The target is a minor tail protein from an unclassified Bendigovirus, or possibly one domain of it. Its site is a patch of strands, rich in aromatic side chains, bordered by loops that carry several aspartates.

Target sequence: MTTTIRDAHAIRTALMNAYKPEINALKEALSARQAEGTEWTVTLELVAHGPAHSGVWDSHIQAKADNGEYIWFGNTMDGDLATSASDETGWIAAWYADDGECQLFTDPGSAYDTITKALDALV

The binder is a 117-residue nanobody that starts as: QVQLVESGGGLVQSGDSLRLSCTASGRGFDLYTIGWYRQAPGKRRELVADIKRNGSTNYADSVKGRFTISRDNTKDTVYLQMNSLKPEDTAVYYCNAFSPDEHRFYWGKGTQVTVSS

Backbone model:
Amino acid sequence: MTTTIRDAHAIRTALMNAYKPEINALKEALSARQAEGTEWTVTLELVAHGPAHSGVWDSHIQAKADNGEYIWFGNTMDGDLATSASDETGWIAAWYADDGECQLFTDPGSAYDTITKALDALV
Amino acid sequence: QVQLVESGGGLVQSGDSLRLSCTASGRGFDLYTIGWYRQAPGKRRELVADIKRNGSTNYADSVKGRFTISRDNTKDTVYLQMNSLKPEDTAVYYCNAFSPDEHRFYWGKGTQVTVSS
């Protein structure tokens, strides 16, 4: 996002549009897992980064299971979503228990070329 | 948030030892998994070693038996002791921290290690 966009709603909308193919691919991959009795909700999450007045935001794609466990996905070395092609380093992911404890994460040095490959790497 | 500062890099001869340090600023250092990655020119950044909050360690096969990672939570510092250095260890070495609470990876700016034959 540019420094001229500080509205969280506008940032979220722009990122949802940019990552629609990845969000749809993730929804489709997780839909097959719903045959196992688990429902998944895919959202774009936006978190304030840095000092309160900076207007800088981190972003992730999140898949949340109905049991409260969730997975975060990002495609930069920092684990957030790239806002330009030069920041893309491949997909990484982290799996969290319902209490927020991280159970497993993919190695950021071994990032994957698709979000669904990052999902599969968590098994 | 955390800032990571690496130090201890330099030019050494094959067979020498070198000790890298990574000092973190910010609260919750003891909650992070801290790792060392390296990147040679034209190559992908690769994991060298990491150390989890509980002290368990993991090493790349190419450095097992030669490198040792350790952490000192009282100084917010992680060390990489590199013994029996080889020219193929030449790279920029980066410190990395994973913050589970922030869902975020942090990186240092790197320190150059050059091993001459």

Residues are numbered sequentially along each chain, not by an antibody scheme. All structures and binding effects here are computed, not measured. Every swap is on the binder, and each variant is built from and compared with the reference, the best design up to that point.

In the binder's CDR3, F98 rests on target C102 and F105. The binder's own F105 lies against target D78, I92, F105 and P108, with a backbone hydrogen bond to D78. Is F98Y/F105I predicted to gain or lose affinity?

Result: It loses a great deal of predicted affinity, and the model cannot place the binder reliably. The added hydroxyl, the lost ring or both could be responsible.

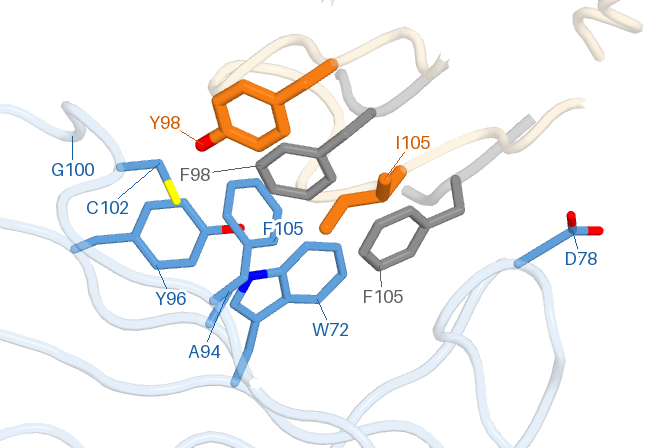
F98Y/F105I near target W72, D78, Y96, C102 and F105, with old side chains gray, new ones orange and target residues blue. Here and below, any dashes link polar atoms that lie close in one sampled model; the text follows the consensus of the predictions, so the two can differ.

Binder R104, in CDR3, touches target H49 and forms salt bridges with D58, D78 and D80. Should you expect R104Y to leave binding intact or change it?

Result: Predicted binding changes greatly for the worse, with no dependable pose. Neutral tyrosine cannot form salt bridges, so the aspartates probably lose a needed partner.

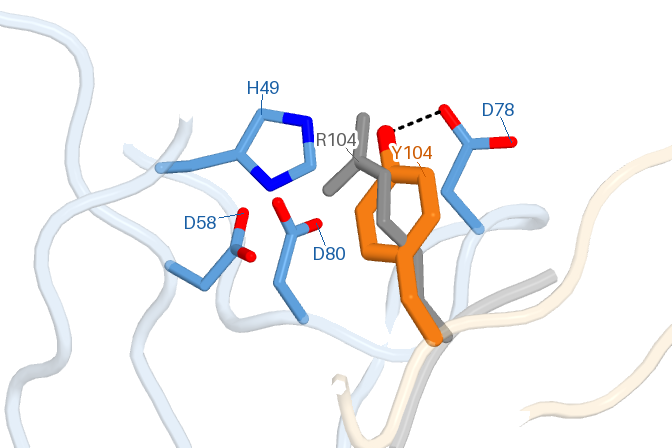
R104Y beside target H49, D58, D78 and D80.

Binder R53, in CDR2, has no steady contact, while F98 meets target C102 and F105. Does R53N/F98M damage modelled binding?

Result: It does; predicted binding suffers. N53 stays clear and M98 keeps the same partners, but binder Y37 loses its hydrogen bond to target D107, and binder R45 leaves target M77. Flexible methionine may brace the interface less well than a ring, though R53N could contribute.

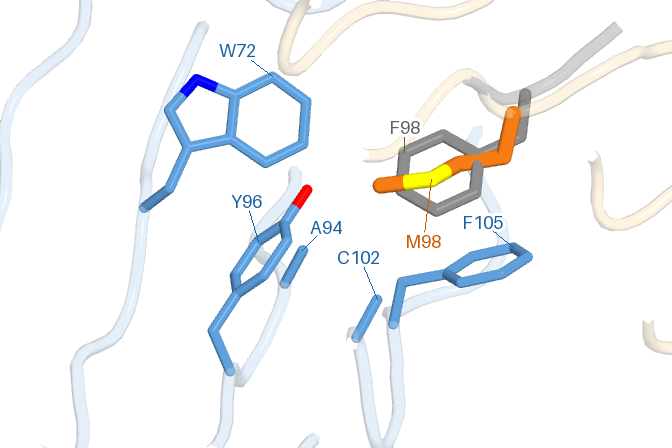
F98M near target W72, Y96, C102 and F105.

F98W/F105W enlarges both binder phenylalanines, which share target F105 as a partner. Is affinity predicted to rise or fall?

Result: Predicted affinity falls sharply, and no convincing complex forms. One or both tryptophans may be too bulky for the space.

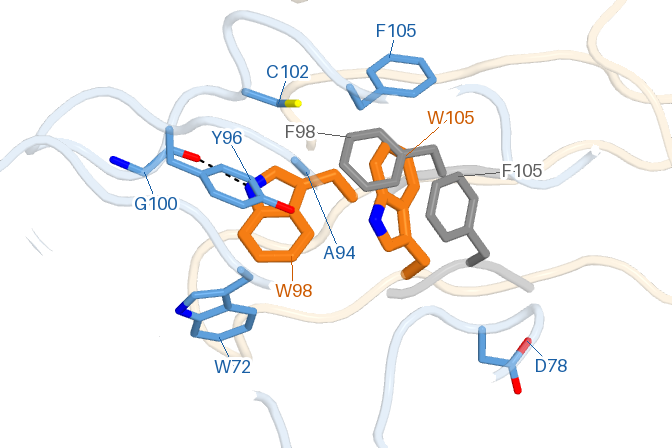
F98W/F105W among target W72, D78, Y96, C102 and F105.

Binder T33, in CDR1, has no steady contact. Binder H103, in CDR3, touches target Y70, W72 and Y96 and hydrogen-bonds to Y70 and, through the backbone, H60. Should you expect T33I/H103P to alter binding?

Result: Predicted binding stays about the same. I33 reaches target F105, while P103 touches target H60 and W72 but makes neither hydrogen bond. Those bonds may be dispensable, or the new packing may offset their loss.

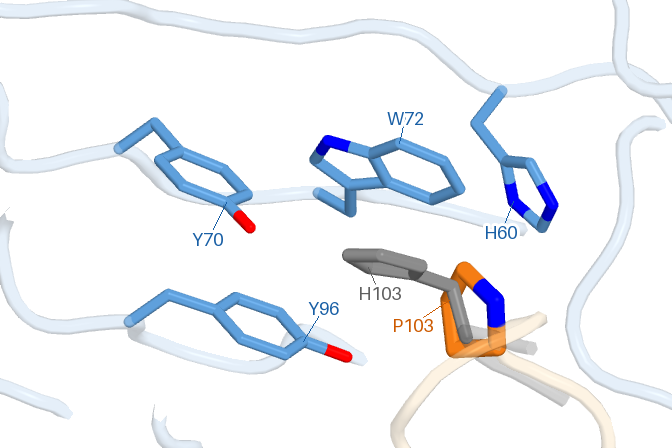
H103P beside target H60, Y70, W72 and Y96.

T33Y/F105I changes the uninvolved binder T33 and the ring lying against target D78, I92, F105 and P108. Does it harm modelled binding?

Result: It does; predicted binding weakens. I105 keeps the backbone bond and most neighbours but no longer reaches target F105, which Y33 now touches. Losing the ring-to-ring contact is a plausible cause, although the swaps are not separated.

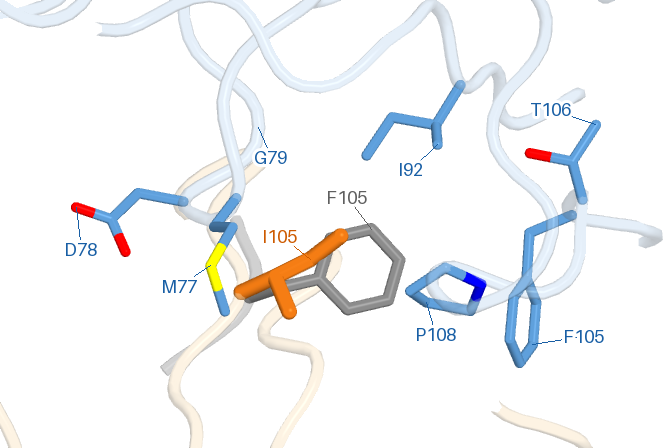
F105I beside target D78, I92, F105 and P108.

F105A, on its own, trims that same binder ring to a methyl group. Does the model predict a gain or a loss of affinity?

Result: It predicts a large loss and finds no reliable pose. Alanine could still make the backbone bond to target D78, so the side chain's packing appears essential.

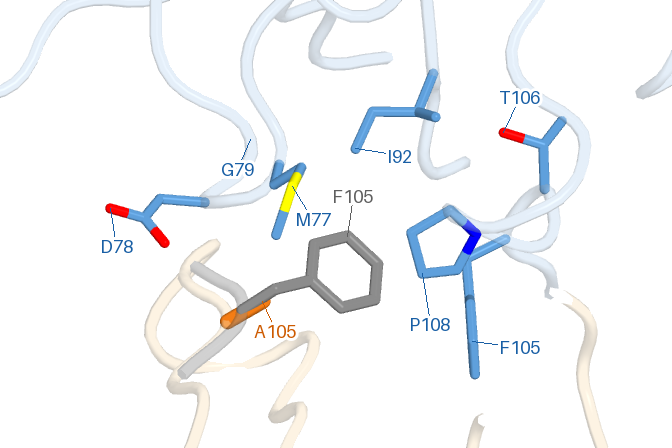
F105A, laid onto the reference's pose, near target D78, I92, F105 and P108.

R104T puts a short polar side chain where the binder's arginine pairs with target D58, D78 and D80. Should you expect binding to hold or change?

Result: Predicted binding becomes far worse, and the pose is uncertain. Threonine, like tyrosine, is uncharged, which suggests that a hydroxyl cannot replace the salt bridges.

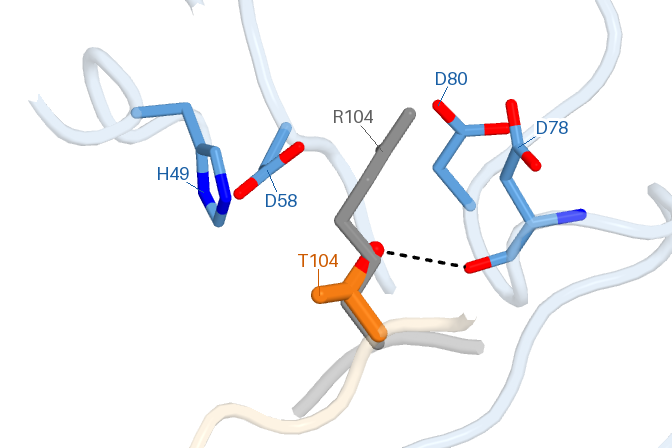
R104T beside target H49, D58, D78 and D80.

T33R places a long, charged side chain at a CDR1 position without a steady contact. Does it damage modelled binding?

Result: It doesn't; predicted binding is stable. R33 reaches target F105, while binder H103 loses its hydrogen bond to target Y70. Position 33 seems peripheral enough to accept a large residue without benefiting.

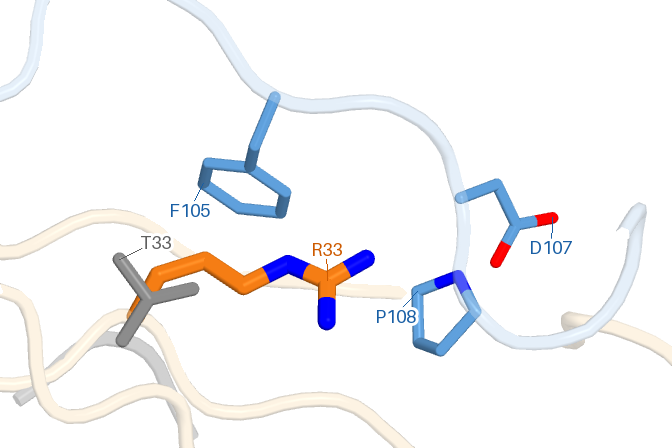
R33 of the T33R variant near target F105, D107 and P108.

F105R brings arginine to the binder position held between target D78, I92, F105 and P108. Is it predicted to gain or lose affinity?

Result: It loses predicted affinity heavily, leaving no trustworthy pose. Despite the nearby aspartate, this pocket is largely nonpolar and probably suits a flat ring better than a charge.

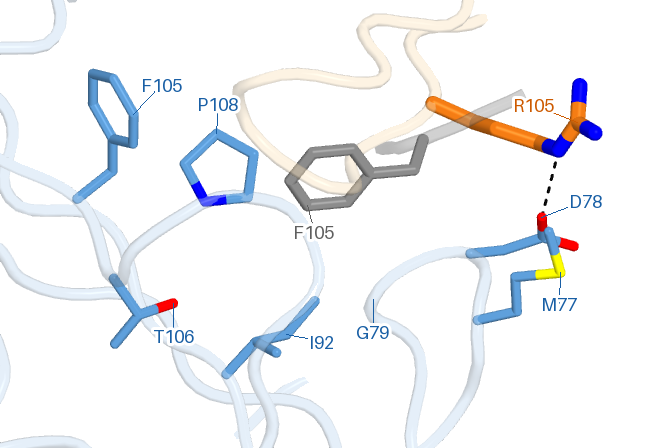
F105R beside target D78, I92, F105 and P108.

In CDR3, binder P100 makes a backbone hydrogen bond to target Y96, and binder H103 contacts target H60, Y70, W72 and Y96. Should you expect P100E/H103M to change binding?

Result: Predicted binding changes for the better, and this variant becomes the reference. E100 keeps the backbone bond and adds contact with target C102. M103 keeps the bond to target H60 and nestles against H60, W72, F73, I92, A93 and A94. Filling that mostly hydrophobic pocket is the likeliest reason, though neither swap is tested alone. Binder E102 now sits near the like-charged target D58.

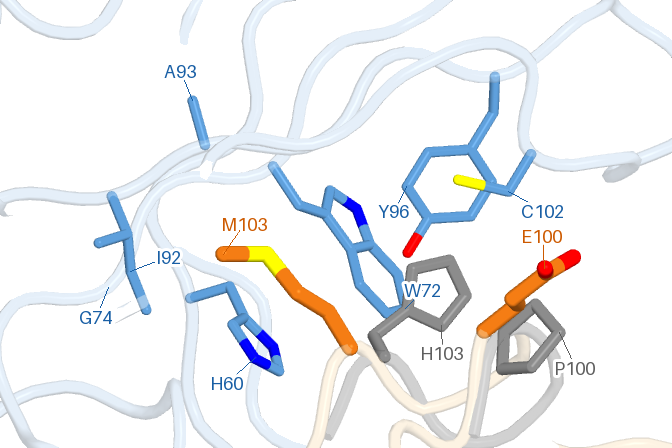
P100E/H103M among target H60, W72, I92, A93, Y96 and C102.

In this reference, binder T33 grazes target F105, and binder R104 hydrogen-bonds to target H53 and pairs with D58 and D80. Does T33D/R104K damage modelled binding?

Result: It does; predicted binding suffers severely, and no pose is dependable. Lysine keeps the charge but lacks arginine's broad hydrogen-bonding group, which may be needed to bridge several partners. The new acid at 33 could also be at fault.

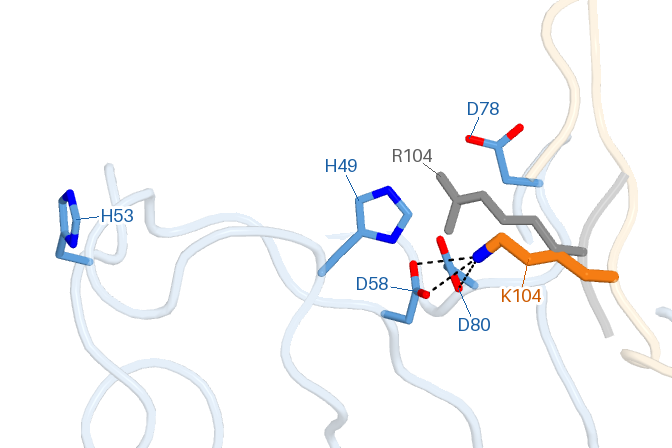
R104K beside target H49, H53, D58, D78 and D80.

Binder K52, in CDR2, only brushes target F105. Is K52R predicted to gain or lose affinity?

Result: It gains predicted affinity and is carried forward as the reference. R52 makes only a faint contact with target C102, so the contacts do not explain the gain.

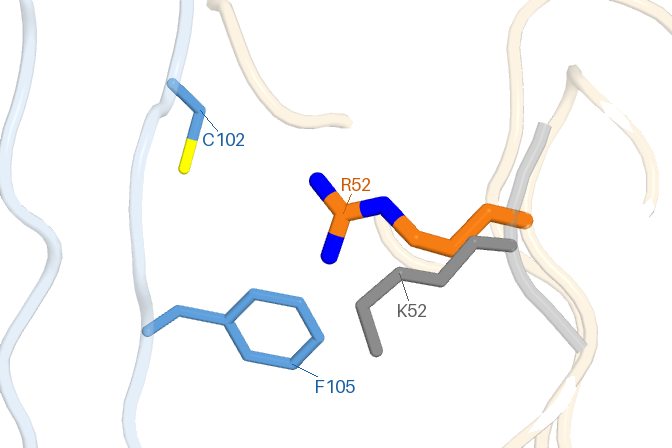
K52R near target C102 and F105.

Binder N58, also in CDR2, has no lasting contact with the target. Should you expect N58K to leave binding intact?

Result: Predicted binding is essentially unchanged, and the swap is not kept. K58 just reaches target D107, apparently too loosely for the opposite charges to help.

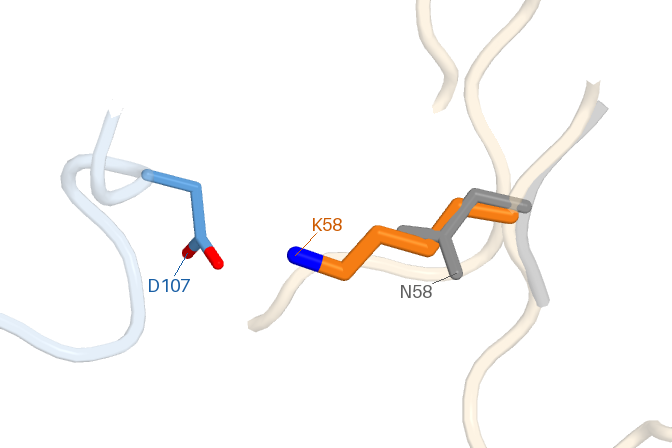
N58K near target D107.

Binder E100 bonds to target Y96 through the backbone and touches C102, while binder E102 lies near target D58. Does E100I/E102D damage modelled binding?

Result: It does; predicted binding is far worse, with no settled pose. Branched isoleucine may distort the loop, and aspartate retains the unfavourable charge, but their effects cannot be told apart.

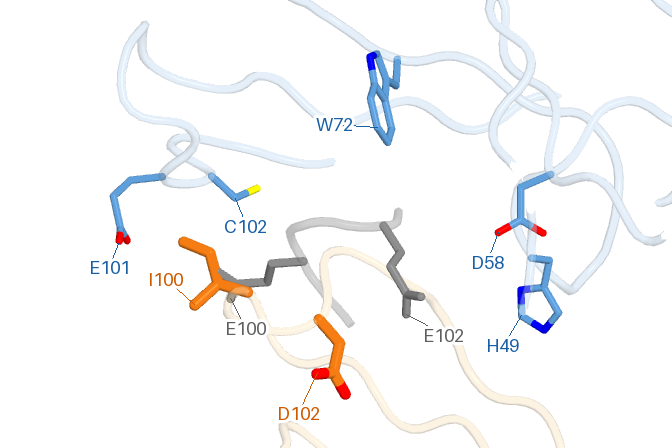
E100I/E102D near target H49, D58, W72, E101 and C102.

Binder T33 still skims target F105, and binder E102 still faces target D58. Is T33V/E102L predicted to gain or lose affinity?

Result: It gains predicted affinity and becomes the reference. V33 touches target F105 as lightly as before, and binder R52 now rests on that ring. L102 lightly contacts target V47, H49, D58, H60 and W72. Relief of charge repulsion is a likely reason, though T33V may share the credit.

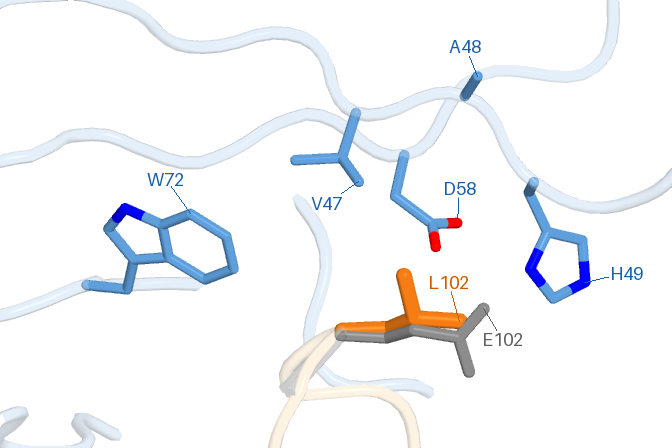
E102L beside target V47, A48, H49, D58 and W72.

Binder D101, in CDR3, makes glancing contact with target W72 and G100. Should you expect D101E to change binding?

Result: Predicted binding remains about the same, so the reference stands. E101 only brushes target W72, suggesting that the length of this acid matters little.

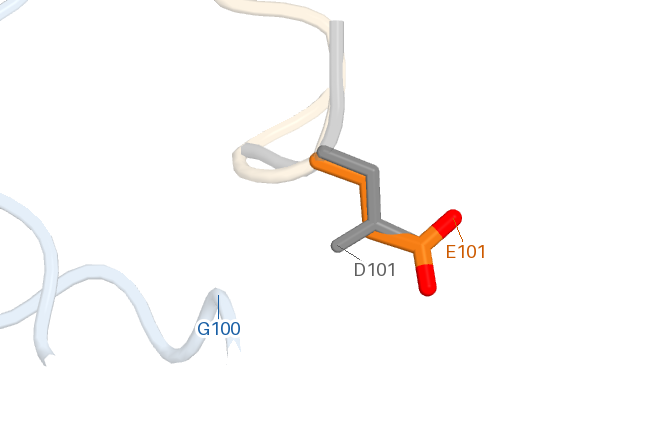
D101E near target G100.

Binder F98 rests on target F105, and binder Y106, in CDR3, lies against target H49 and hydrogen-bonds to it. Does F98Y/Y106R damage modelled binding?

Result: It does; predicted binding drops steeply, and the binder cannot be placed with confidence. F98Y appears in a second large loss, hinting that its hydroxyl fits poorly, but losing the tyrosine against target H49 could equally be the cause.

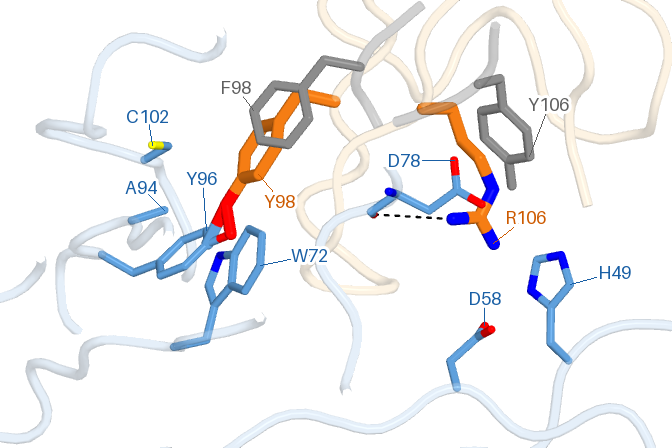
F98Y/Y106R among target H49, D58, W72, D78, Y96 and C102.

The best design carries T33V/K52R/P100E/E102L/H103M. It has a confidently modelled interface and is predicted to bind far better than the start.

Final sequence: QVQLVESGGGLVQSGDSLRLSCTASGRGFDLYVIGWYRQAPGKRRELVADIRRNGSTNYADSVKGRFTISRDNTKDTVYLQMNSLKPEDTAVYYCNAFSEDLMRFYWGKGTQVTVSS

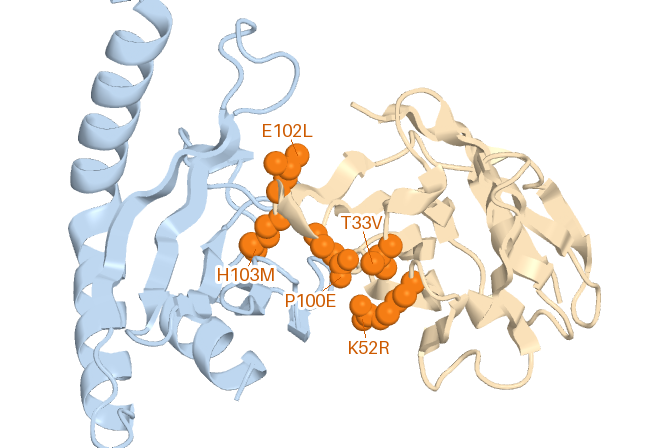
The final complex, with the target pale blue, the binder pale orange and the side chains that differ from the start as orange spheres.

The predictions favor a binder whose CDR3 carries the interface. They call for phenylalanine at binder 105, against target I92, F105 and P108, and arginine at 104, by target H49 and D58. Methionine suits 103, where it reaches the pocket around target W72 and I92. Phenylalanine at 98 and tyrosine at 106 are best kept, although they are changed only in paired swaps. Glutamate at 100, leucine at 102 and arginine at 52 complete the favored set, while framework Y37, R44, R45, L47 and W107 support it along the target's loops around M77 and P108.

Binder positions 33, 58 and 101 show some tolerance. The predictions argue against shrinking, enlarging or charging the ring at 105, replacing the arginine at 104 and, less firmly, leaving an acid at 102 next to target D58.